The antibody Fv covered a patch of its target, a four helix bundle protein, where a short loop runs into the acidic start of a helix and a neighbouring helix presents charged and hydrophobic side chains. All structures and effects on binding described here were computational judgements, drawn from a model's assessment of the predicted interface, and none was measured.

Target sequence: MSKLRTQNYNSNLKSNLRNRSYLFSLDIIKLISSLPNQRIYWTICDQLLRSATSIGANIIEAKASSSRKDFIKFYEIALKSGNETKYWLYLLRDSNLVTDEDVGKLIVEAEELVNMIASSLLTLKGKK

Starting Fv: VH: QVQLQESGPGLVKPSETLSLTCAVSGYSINSRSYWGWIRQPPGKGLEWIGSIFNKVNTKYNPSLKSRVTISVDTSKNQFSLKLSSVTAADTAVYYCAGPPKKRRILENWGQGTLVTVSS VL: QSVLTQPPSVSAAPGQKVTISCSGSSSLFYRGYISWYQQLPGTAPKLLIYDDNKRPSGIPDRFSGSKSGTSATLGITGLQTGDEADYYCGTGDFVNGNVFGGGTKLEIK

Modelled complex:
């Protein structure tokens, strides 16, 4: 009787990750679009856009994969991309290119996405 | 003790450019400072006009953005507002405000200056 | 009108408690931190609350703020006649810049 609730809970968690990473990518695009059209912003924003959108893209690729090994491989790329995204967000903040509020909530969301992906990897590798 | 003081003409003719300056004392404008312009038509609420961070990162109210320019003059420790093509609807008390920090919080406000748009 | 919605007025007697609400879109409340401003008649706005619930130095603790979902609340206890003013909520993010509510007139009766 209770296994249906467990399946729905796990399904909601994975759906939440996919949806949240997609919405995160949209917010990163909006952030970048709001910044001045100047060279110092171009370089950092190009890297941020690539890494941030890679999170959700690799989660989608994992869902389409045909093996557990490939599923894990895509999640590992998503994890690395999430950690790289945090680096670029901190760089924007600490270089004074944006206000703290411009990126503060995005940093928190990136941390939460990284934590969700890492937890899923532990489960997939049988360590949980 | 950051203090802000608006200055500029109190009367502007329609179709001309409204030009105001905010003098900042007690703080040197720098790469970590956020400054804004807000207006309040008589008897009405507050309307954000625009802001500037790090002397170059400007953002403007979408309803005004084609007519607004905000800039900083660090040698005079001032920031400025220009609003082009004014009409009677632009009559308001104009405030400058801002934090001395990398925050969007409008902690310090000038006393405000009334600008009337009239022939 | 305003992207942040406030009641146009509230009233209460001296010594009582009042709350003033502020609501907006989910995206604005997710990305933004809520501030509250007091504007006494004929004066510039004064910051009362920032970061949803923090008070600047010099603001008494009878002023409080909270945020939940798409709603924020300014609470004022121990009302004094000097509290009669207009109160504005405000927020901002990289998408919307700074935005203000329409304001709430507090009448002390």
């Amino acid at each position: 009787m209770s296994k249906l609730r467990t399946q729905n809970y796990n399904s909601n968690l994975k759906s939440n990750l996919r949806n949240r990473s997609y919405l995160f990518s949209l917010d990163i695009i909006k952030l970048i679009s709001s910044l001045p059209n100047q060279r110092i912003y171009w370089t950092i924003c190009d890297q941020l856009l690539r890494s941030a959108t890679s999170i959700g893209a690799n989660i989608i690729e994992a869902k389409a994969s045909s093996s557990r090994k490939d599923f894990i491989k895509f999640y590992e790329i998503a994890l690395k991309s999430g950690n790289e995204t945090k680096y670029w967000l901190y760089l924007l903040r600490d270089s004074n290119l944006v206000t703290d509020e411009d990126v503060g909530k995005l940093i928190v969301e990136a941390e939460e996405l990284v934590n969700m992906i890492a937890s899923s990897l532990l489960t997939l590798k049988g360590k949980k | 003790q950051v203090q802000l003081q608006e200055s500029g003409p109190g009367l502007v003719k329609p179709s001309e450019t409204l030009s105001l300056t905010c003098a900042v004392s007690g703080y040197s404008i720098n790469s970590r400072s956020y400054w804004g312009w807000i207006r309040q038509p008589p008897g009405k609420g507050l309307e954000w006009i625009g802001s500037i961070f790090n002397k170059v990162n400007t953002k403007y109210n979408p309803s005004l953005k084609s007519r607004v320019t905000i800039s900083v003059d660090t040698s005079k420790n001032q920031f400025s507002l220009k609003l082009s093509s004014v009409t009677a609807a632009d009559t308001a008390v104009y405030y400058c405000a801002g934090p001395p920090k990398k925050r969007r919080i409008l902690e310090n406000w000038g006393q405000g200056t009334l600008v009337t748009v009239s022939s | 009108q305003s992207v942040l919605t406030q009641p146009p007025s509230v009233s209460a007697a001296p010594g009582q408690k009042v709350t003033i609400s502020c609501s907006g879109s989910s995206s604005l409340f997710y990305r933004g931190y809520i501030s509250w401003y007091q504007q006494l008649p004929g004066t510039a706005p004064k910051l009362l609350i920032y970061d949803d619930n923090k008070r600047p130095s010099g603001i008494p603790d009878r002023f409080s703020g909270s945020k939940s979902g798409t709603s924020a609340t300014l609470g004022i206890t121990g009302l004094q006649t000097g509290d009669e003013a207009d109160y504005y909520c405000g927020t901002g993010d990289f998408v919307n810049g700074n935005v203000f509510g329409g304001g709430t007139k507090l009448e002390i009766k």

Residues are numbered sequentially along each chain. VH engaged the target's Asn96–Thr99 loop and the acidic Asp100–Asp102 run, while VL reached target Asp27, Lys30, Leu31 and Lys105. Each design was built on and compared with the baseline, the best design up to that point.

## Design 1: VL Y33L

VL Y33L replaced a CDR-L1 tyrosine that lay against target Glu101 and Lys105. The predicted effect was neutral, and the starting Fv remained the baseline. Leucine made no lasting contact, suggesting that the ring had contributed little.

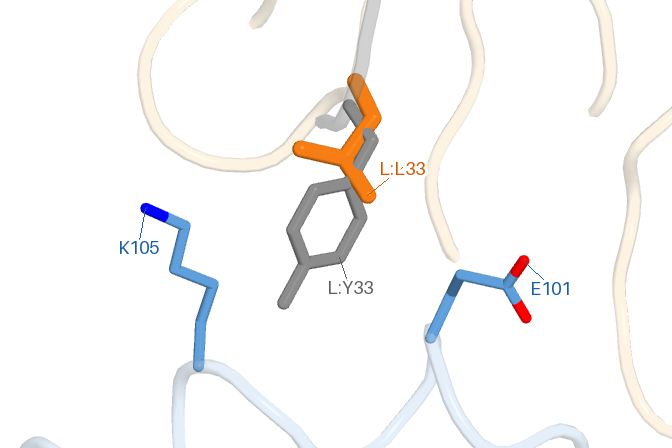
VL Y33L beside target Glu101 and Lys105, with the old side chain gray, the new one orange and target residues blue. Only one of the repeated predictions is pictured each time, with dashes for its possible hydrogen bonds; a bond that most other predictions lack is treated as absent in the text.

## Design 2: VH N57S and I105V, VL F94Y

VH Asn57 had touched target Pro36 and hydrogen-bonded to the Leu97 backbone, while VH Ile105 grazed Glu101. VL Phe94 had rested against target Asp27, Lys30, Leu31, Asp102 and Leu106. The substitutions were expected to hurt and were dropped. Serine lost the backbone bond, valine made no steady contact, and tyrosine traded target Asp27 and Leu106 for Ser34. Either the shorter polar side chain or the altered ring packing could have been responsible.

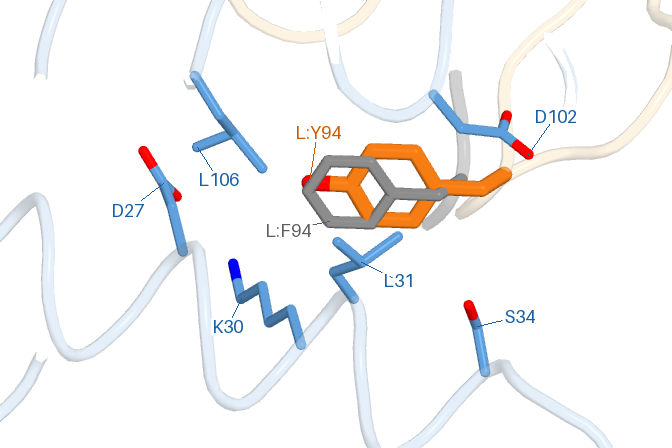
VL F94Y with target Asp27, Lys30, Leu31, Ser34, Asp102 and Leu106.

## Design 3: VH P99S and K102R

In CDR-H3, Pro99 had no steady target contact, whereas Lys102 hydrogen-bonded to target Arg93, Asn96 and Asp100 and formed a salt bridge with Asp100. The pair was predicted to boost binding and became the baseline. Arginine kept those bonds, added packing and gained a salt bridge to target Asp94, although it approached the like-charged Arg93. Serine stayed off the target, but removing proline's backbone constraint may have helped the loop settle.

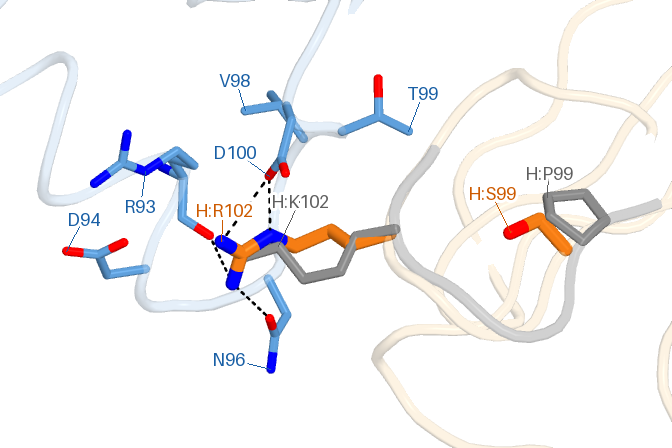
VH K102R and P99S with target Arg93, Asp94, Asn96 and Asp100.

## Design 4: VH R102K and E107D, VL L28I

VH Arg102 had bridged target Asp94 and Asp100, while neither VH Glu107 nor VL Leu28 consistently touched the target. Binding was predicted to stay about the same, so the baseline stood. Lysine lost the Asp94 bridge but retained Asp100. This hinted that P99S had mattered in design 3, although the accompanying substitutions prevented a clean attribution.

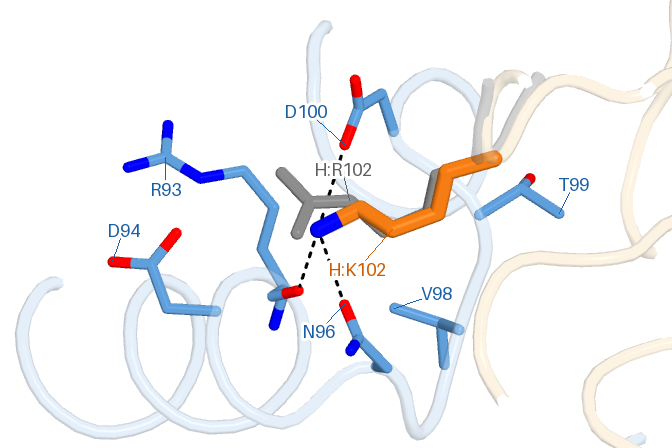
VH R102K with target Arg93, Asp94, Asn96 and Asp100.

## Design 5: VH S31N

Ser31, in CDR-H1, had hydrogen-bonded to target Asn96. Its substitution was expected neither to help nor to hurt and was not kept. Asparagine leaned on Asn96 without the bond, apparently an even exchange.

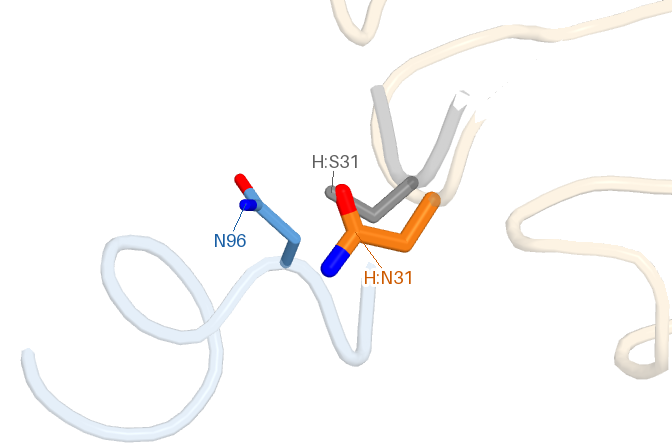
VH S31N beside target Asn96.

## Design 6: VH V56E

Val56, in CDR-H2, had rested on target Gln38. The predicted effect was again neutral, and valine stayed. Glutamate hydrogen-bonded to Gln38, a gain perhaps offset by the cost of drawing a charged group out of water.

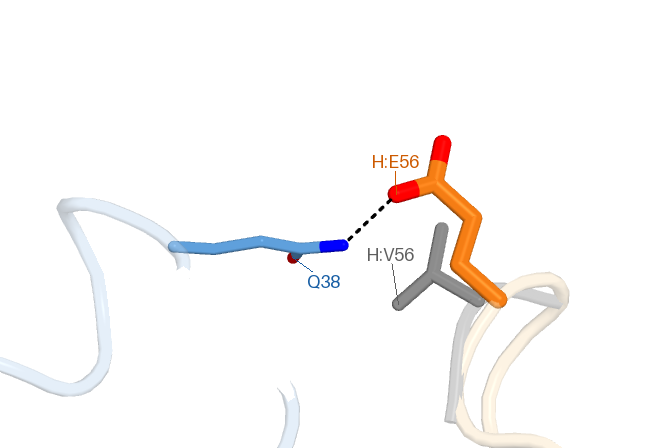
VH V56E beside target Gln38.

## Design 7: VL Y30W and F94L

VL Tyr30 had bonded through its backbone to target Lys105, and VL Phe94 now touched target Lys30, Leu31 and Asp102. Little change in binding was predicted, leaving the baseline in place. Tryptophan replaced the bond with packing against target Asp27 and Lys105. Leucine kept all of phenylalanine's partners, suggesting that hydrophobic bulk could serve there without a ring.

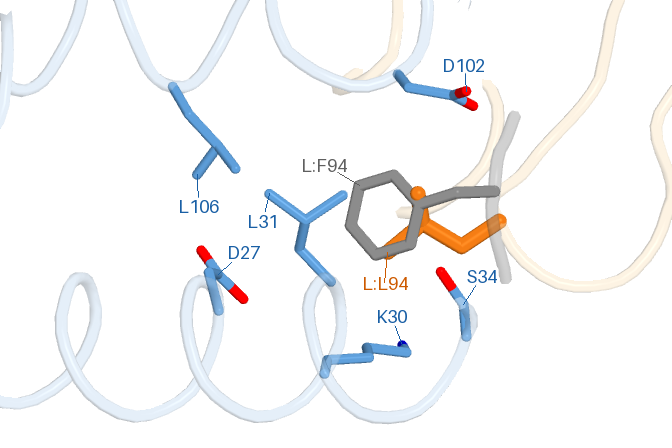
VL F94L with target Lys30, Leu31, Asp102 and their neighbours.

## Design 8: VH F53L and N57T, VL Y30W

VH Phe53 had spanned the target's Asn96–Thr99 loop, VH Asn57 had contacted target Pro36, Tyr41 and Leu97, and VL Tyr30 had bonded to Lys105. The combination was predicted to diminish binding and was discarded. Leucine reached only target Val98 and Thr99, threonine lost the Leu97 backbone bond, and tryptophan kept the Lys105 bond while touching Arg5. Since Y30W had been tolerated in design 7, reduced contact with the loop seemed the likelier cause.

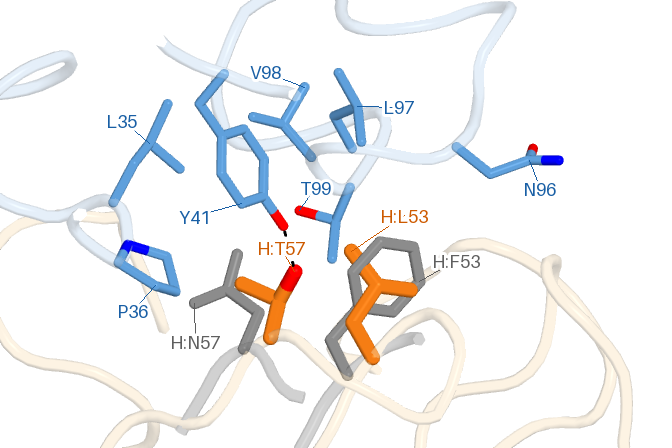
VH F53L and N57T with target Pro36, Tyr41 and Asn96–Thr99.

## Design 9: VH R104F, VL Y30D

VH Arg104 had hydrogen-bonded to target Thr99 and Glu101 and paired with Asp102, while VL Tyr30 bonded to target Lys105. The predicted effect was strongly negative, and neither substitution was retained. The complex could not be modelled reliably, so the new contacts were unknown. Removing a positive charge and adding a negative one plausibly disfavoured the acidic patch.

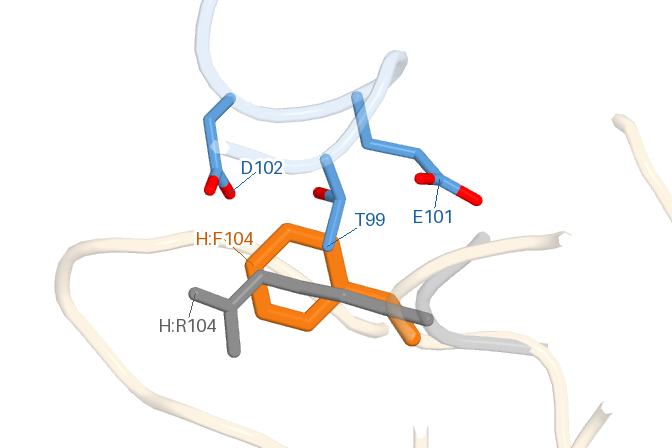
VH R104F laid onto the baseline's pose, with target Thr99, Glu101 and Asp102.

## Design 10: VH K55S

Lys55, in CDR-H2, had no persistent partner on the target. Its substitution was expected to help and entered the baseline. Serine had no partner either, although VH Ser31 gained packing against target Asn96. The contacts did not clearly explain the benefit, which may have been indirect.

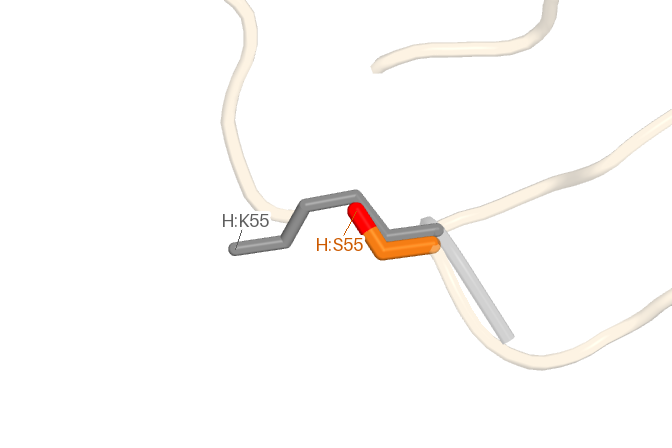
VH K55S, with no target residue near enough to be drawn.

## Design 11: VH S31N, Y34F and R104S

VH Ser31 had contacted target Asn96, VH Tyr34 had brushed Thr99, and VH Arg104 had engaged Thr99, Glu101 and Asp102. Together the substitutions were predicted to diminish binding greatly, and they were dropped. Phenylalanine met target Thr99, and serine contacted Thr99 and Glu101, but the Asp102 salt bridge disappeared. VH Asn31 and Arg102 both lost target Asn96, although VH Arg32 picked it up. These losses may have compounded one another.

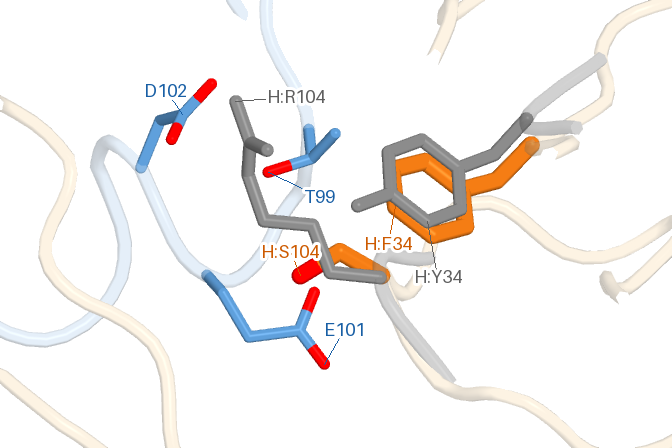
VH R104S and Y34F with target Thr99, Glu101 and Asp102.

## Design 12: VH F53L, VL F94I

VH Phe53 had covered target Asn96–Thr99, and VL Phe94 had lain against target Lys30, Leu31 and Asp102. The predicted effect was negative, so both rings stayed. Leucine again lost target Asn96 and Leu97, while isoleucine lost Lys30 and bonded through its backbone to Ser34. The recurrence pointed to incomplete coverage of the loop, though isoleucine may also have contributed.

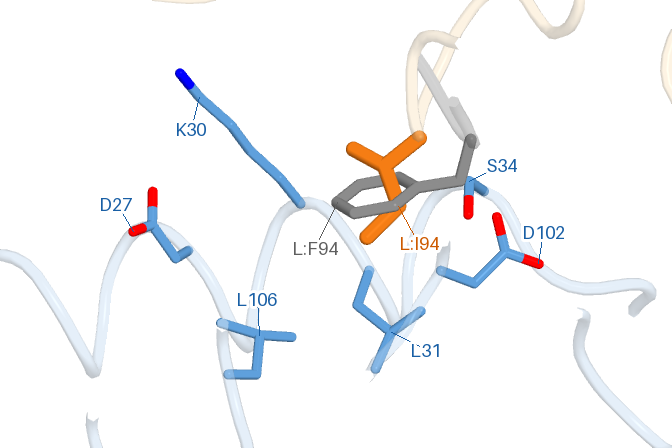
VL F94I with target Lys30, Leu31, Ser34 and Asp102.

## Design 13: VH F53L and I105T, VL R31D

VH Phe53 had lain along the same loop, VH Ile105 had skimmed target Glu101, and VL Arg31 had formed a salt bridge with target Asp27, near Lys30. The set was expected to hurt severely and was rejected. No dependable binding arrangement emerged. Repulsion between the new aspartate and target Asp27 may have added to the loss of the ring.

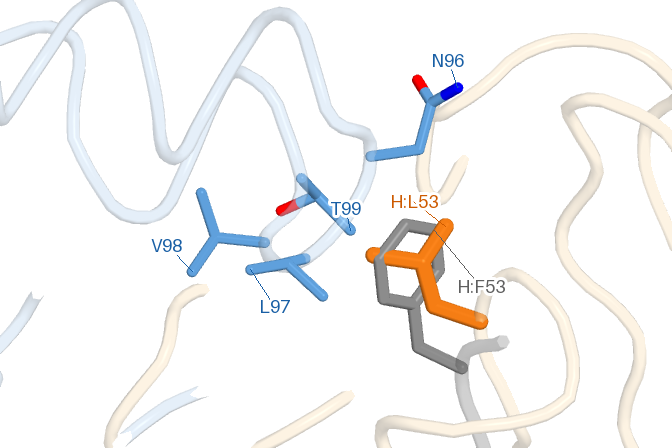
VH F53L with target Asn96, Leu97, Val98 and Thr99.

## Design 14: VH S99N and R104S, VL G92S

VH Ser99 had made no steady contact, VH Arg104 had held target Thr99, Glu101 and Asp102, and VL Gly92 had only just reached Glu101. The substitutions were predicted to boost binding and formed the new baseline. VH Ser104 hydrogen-bonded to target Glu101 through both backbone and side chain, while the other two positions gained no contacts. VH Lys59 took over the salt bridge to target Asp102. That compensation, with VH Arg102 still holding Asn96, may explain the contrast with design 11, although no substitution could be credited alone.

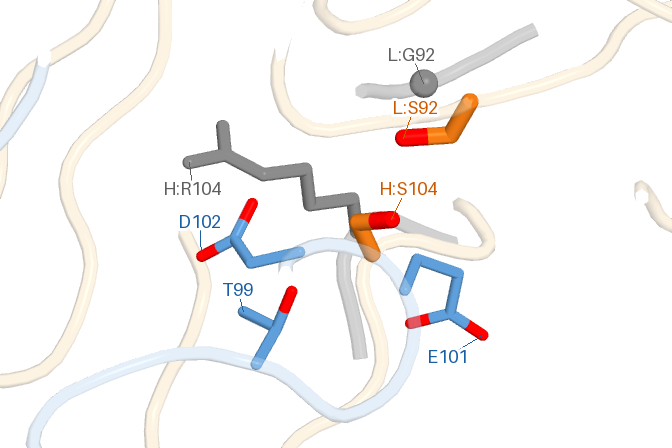
VH R104S and VL G92S with target Thr99, Glu101 and Asp102.

## The resulting interface

Design 14 was the best overall and was predicted to bind far better than the starting Fv. It carried VH K55S, P99N, K102R and R104S, together with VL G92S.

Final sequence: VH: QVQLQESGPGLVKPSETLSLTCAVSGYSINSRSYWGWIRQPPGKGLEWIGSIFNSVNTKYNPSLKSRVTISVDTSKNQFSLKLSSVTAADTAVYYCAGNPKRRSILENWGQGTLVTVSS VL: QSVLTQPPSVSAAPGQKVTISCSGSSSLFYRGYISWYQQLPGTAPKLLIYDDNKRPSGIPDRFSGSKSGTSATLGITGLQTGDEADYYCGTSDFVNGNVFGGGTKLEIK

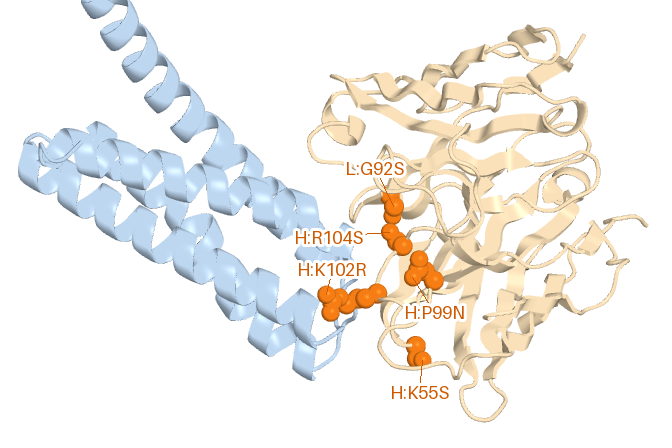
The final complex, with the target pale blue, the binder pale orange and side chains that differ from the start as orange spheres.

In this model, VL Asp93 paired with target Lys105, and VL Arg31 paired with target Glu109 and Glu112 instead of Asp27, so the placement of CDR-L1 appeared variable.

The predictions favoured a binder that covered the target's Asn96–Thr99 loop with an aromatic ring at VH 53 and bonded to its backbone through asparagines at VH 54 and 57. The acidic run was suited by arginine or lysine at VH 102, arginine at VH 103 and a positive partner for target Asp102, supplied from VH 104 or 59. Phenylalanine or leucine at VL 94 fitted the patch around target Leu31. Away from direct contact, serine was favoured at VH 55, and the better designs had a small polar residue at VH 99. The changes to avoid, each seen only in combination, were shrinking VH Phe53 or Asn57, placing tyrosine or isoleucine at VL 94, introducing aspartate at VL 30 or 31, and leaving target Asp102 without a countercharge.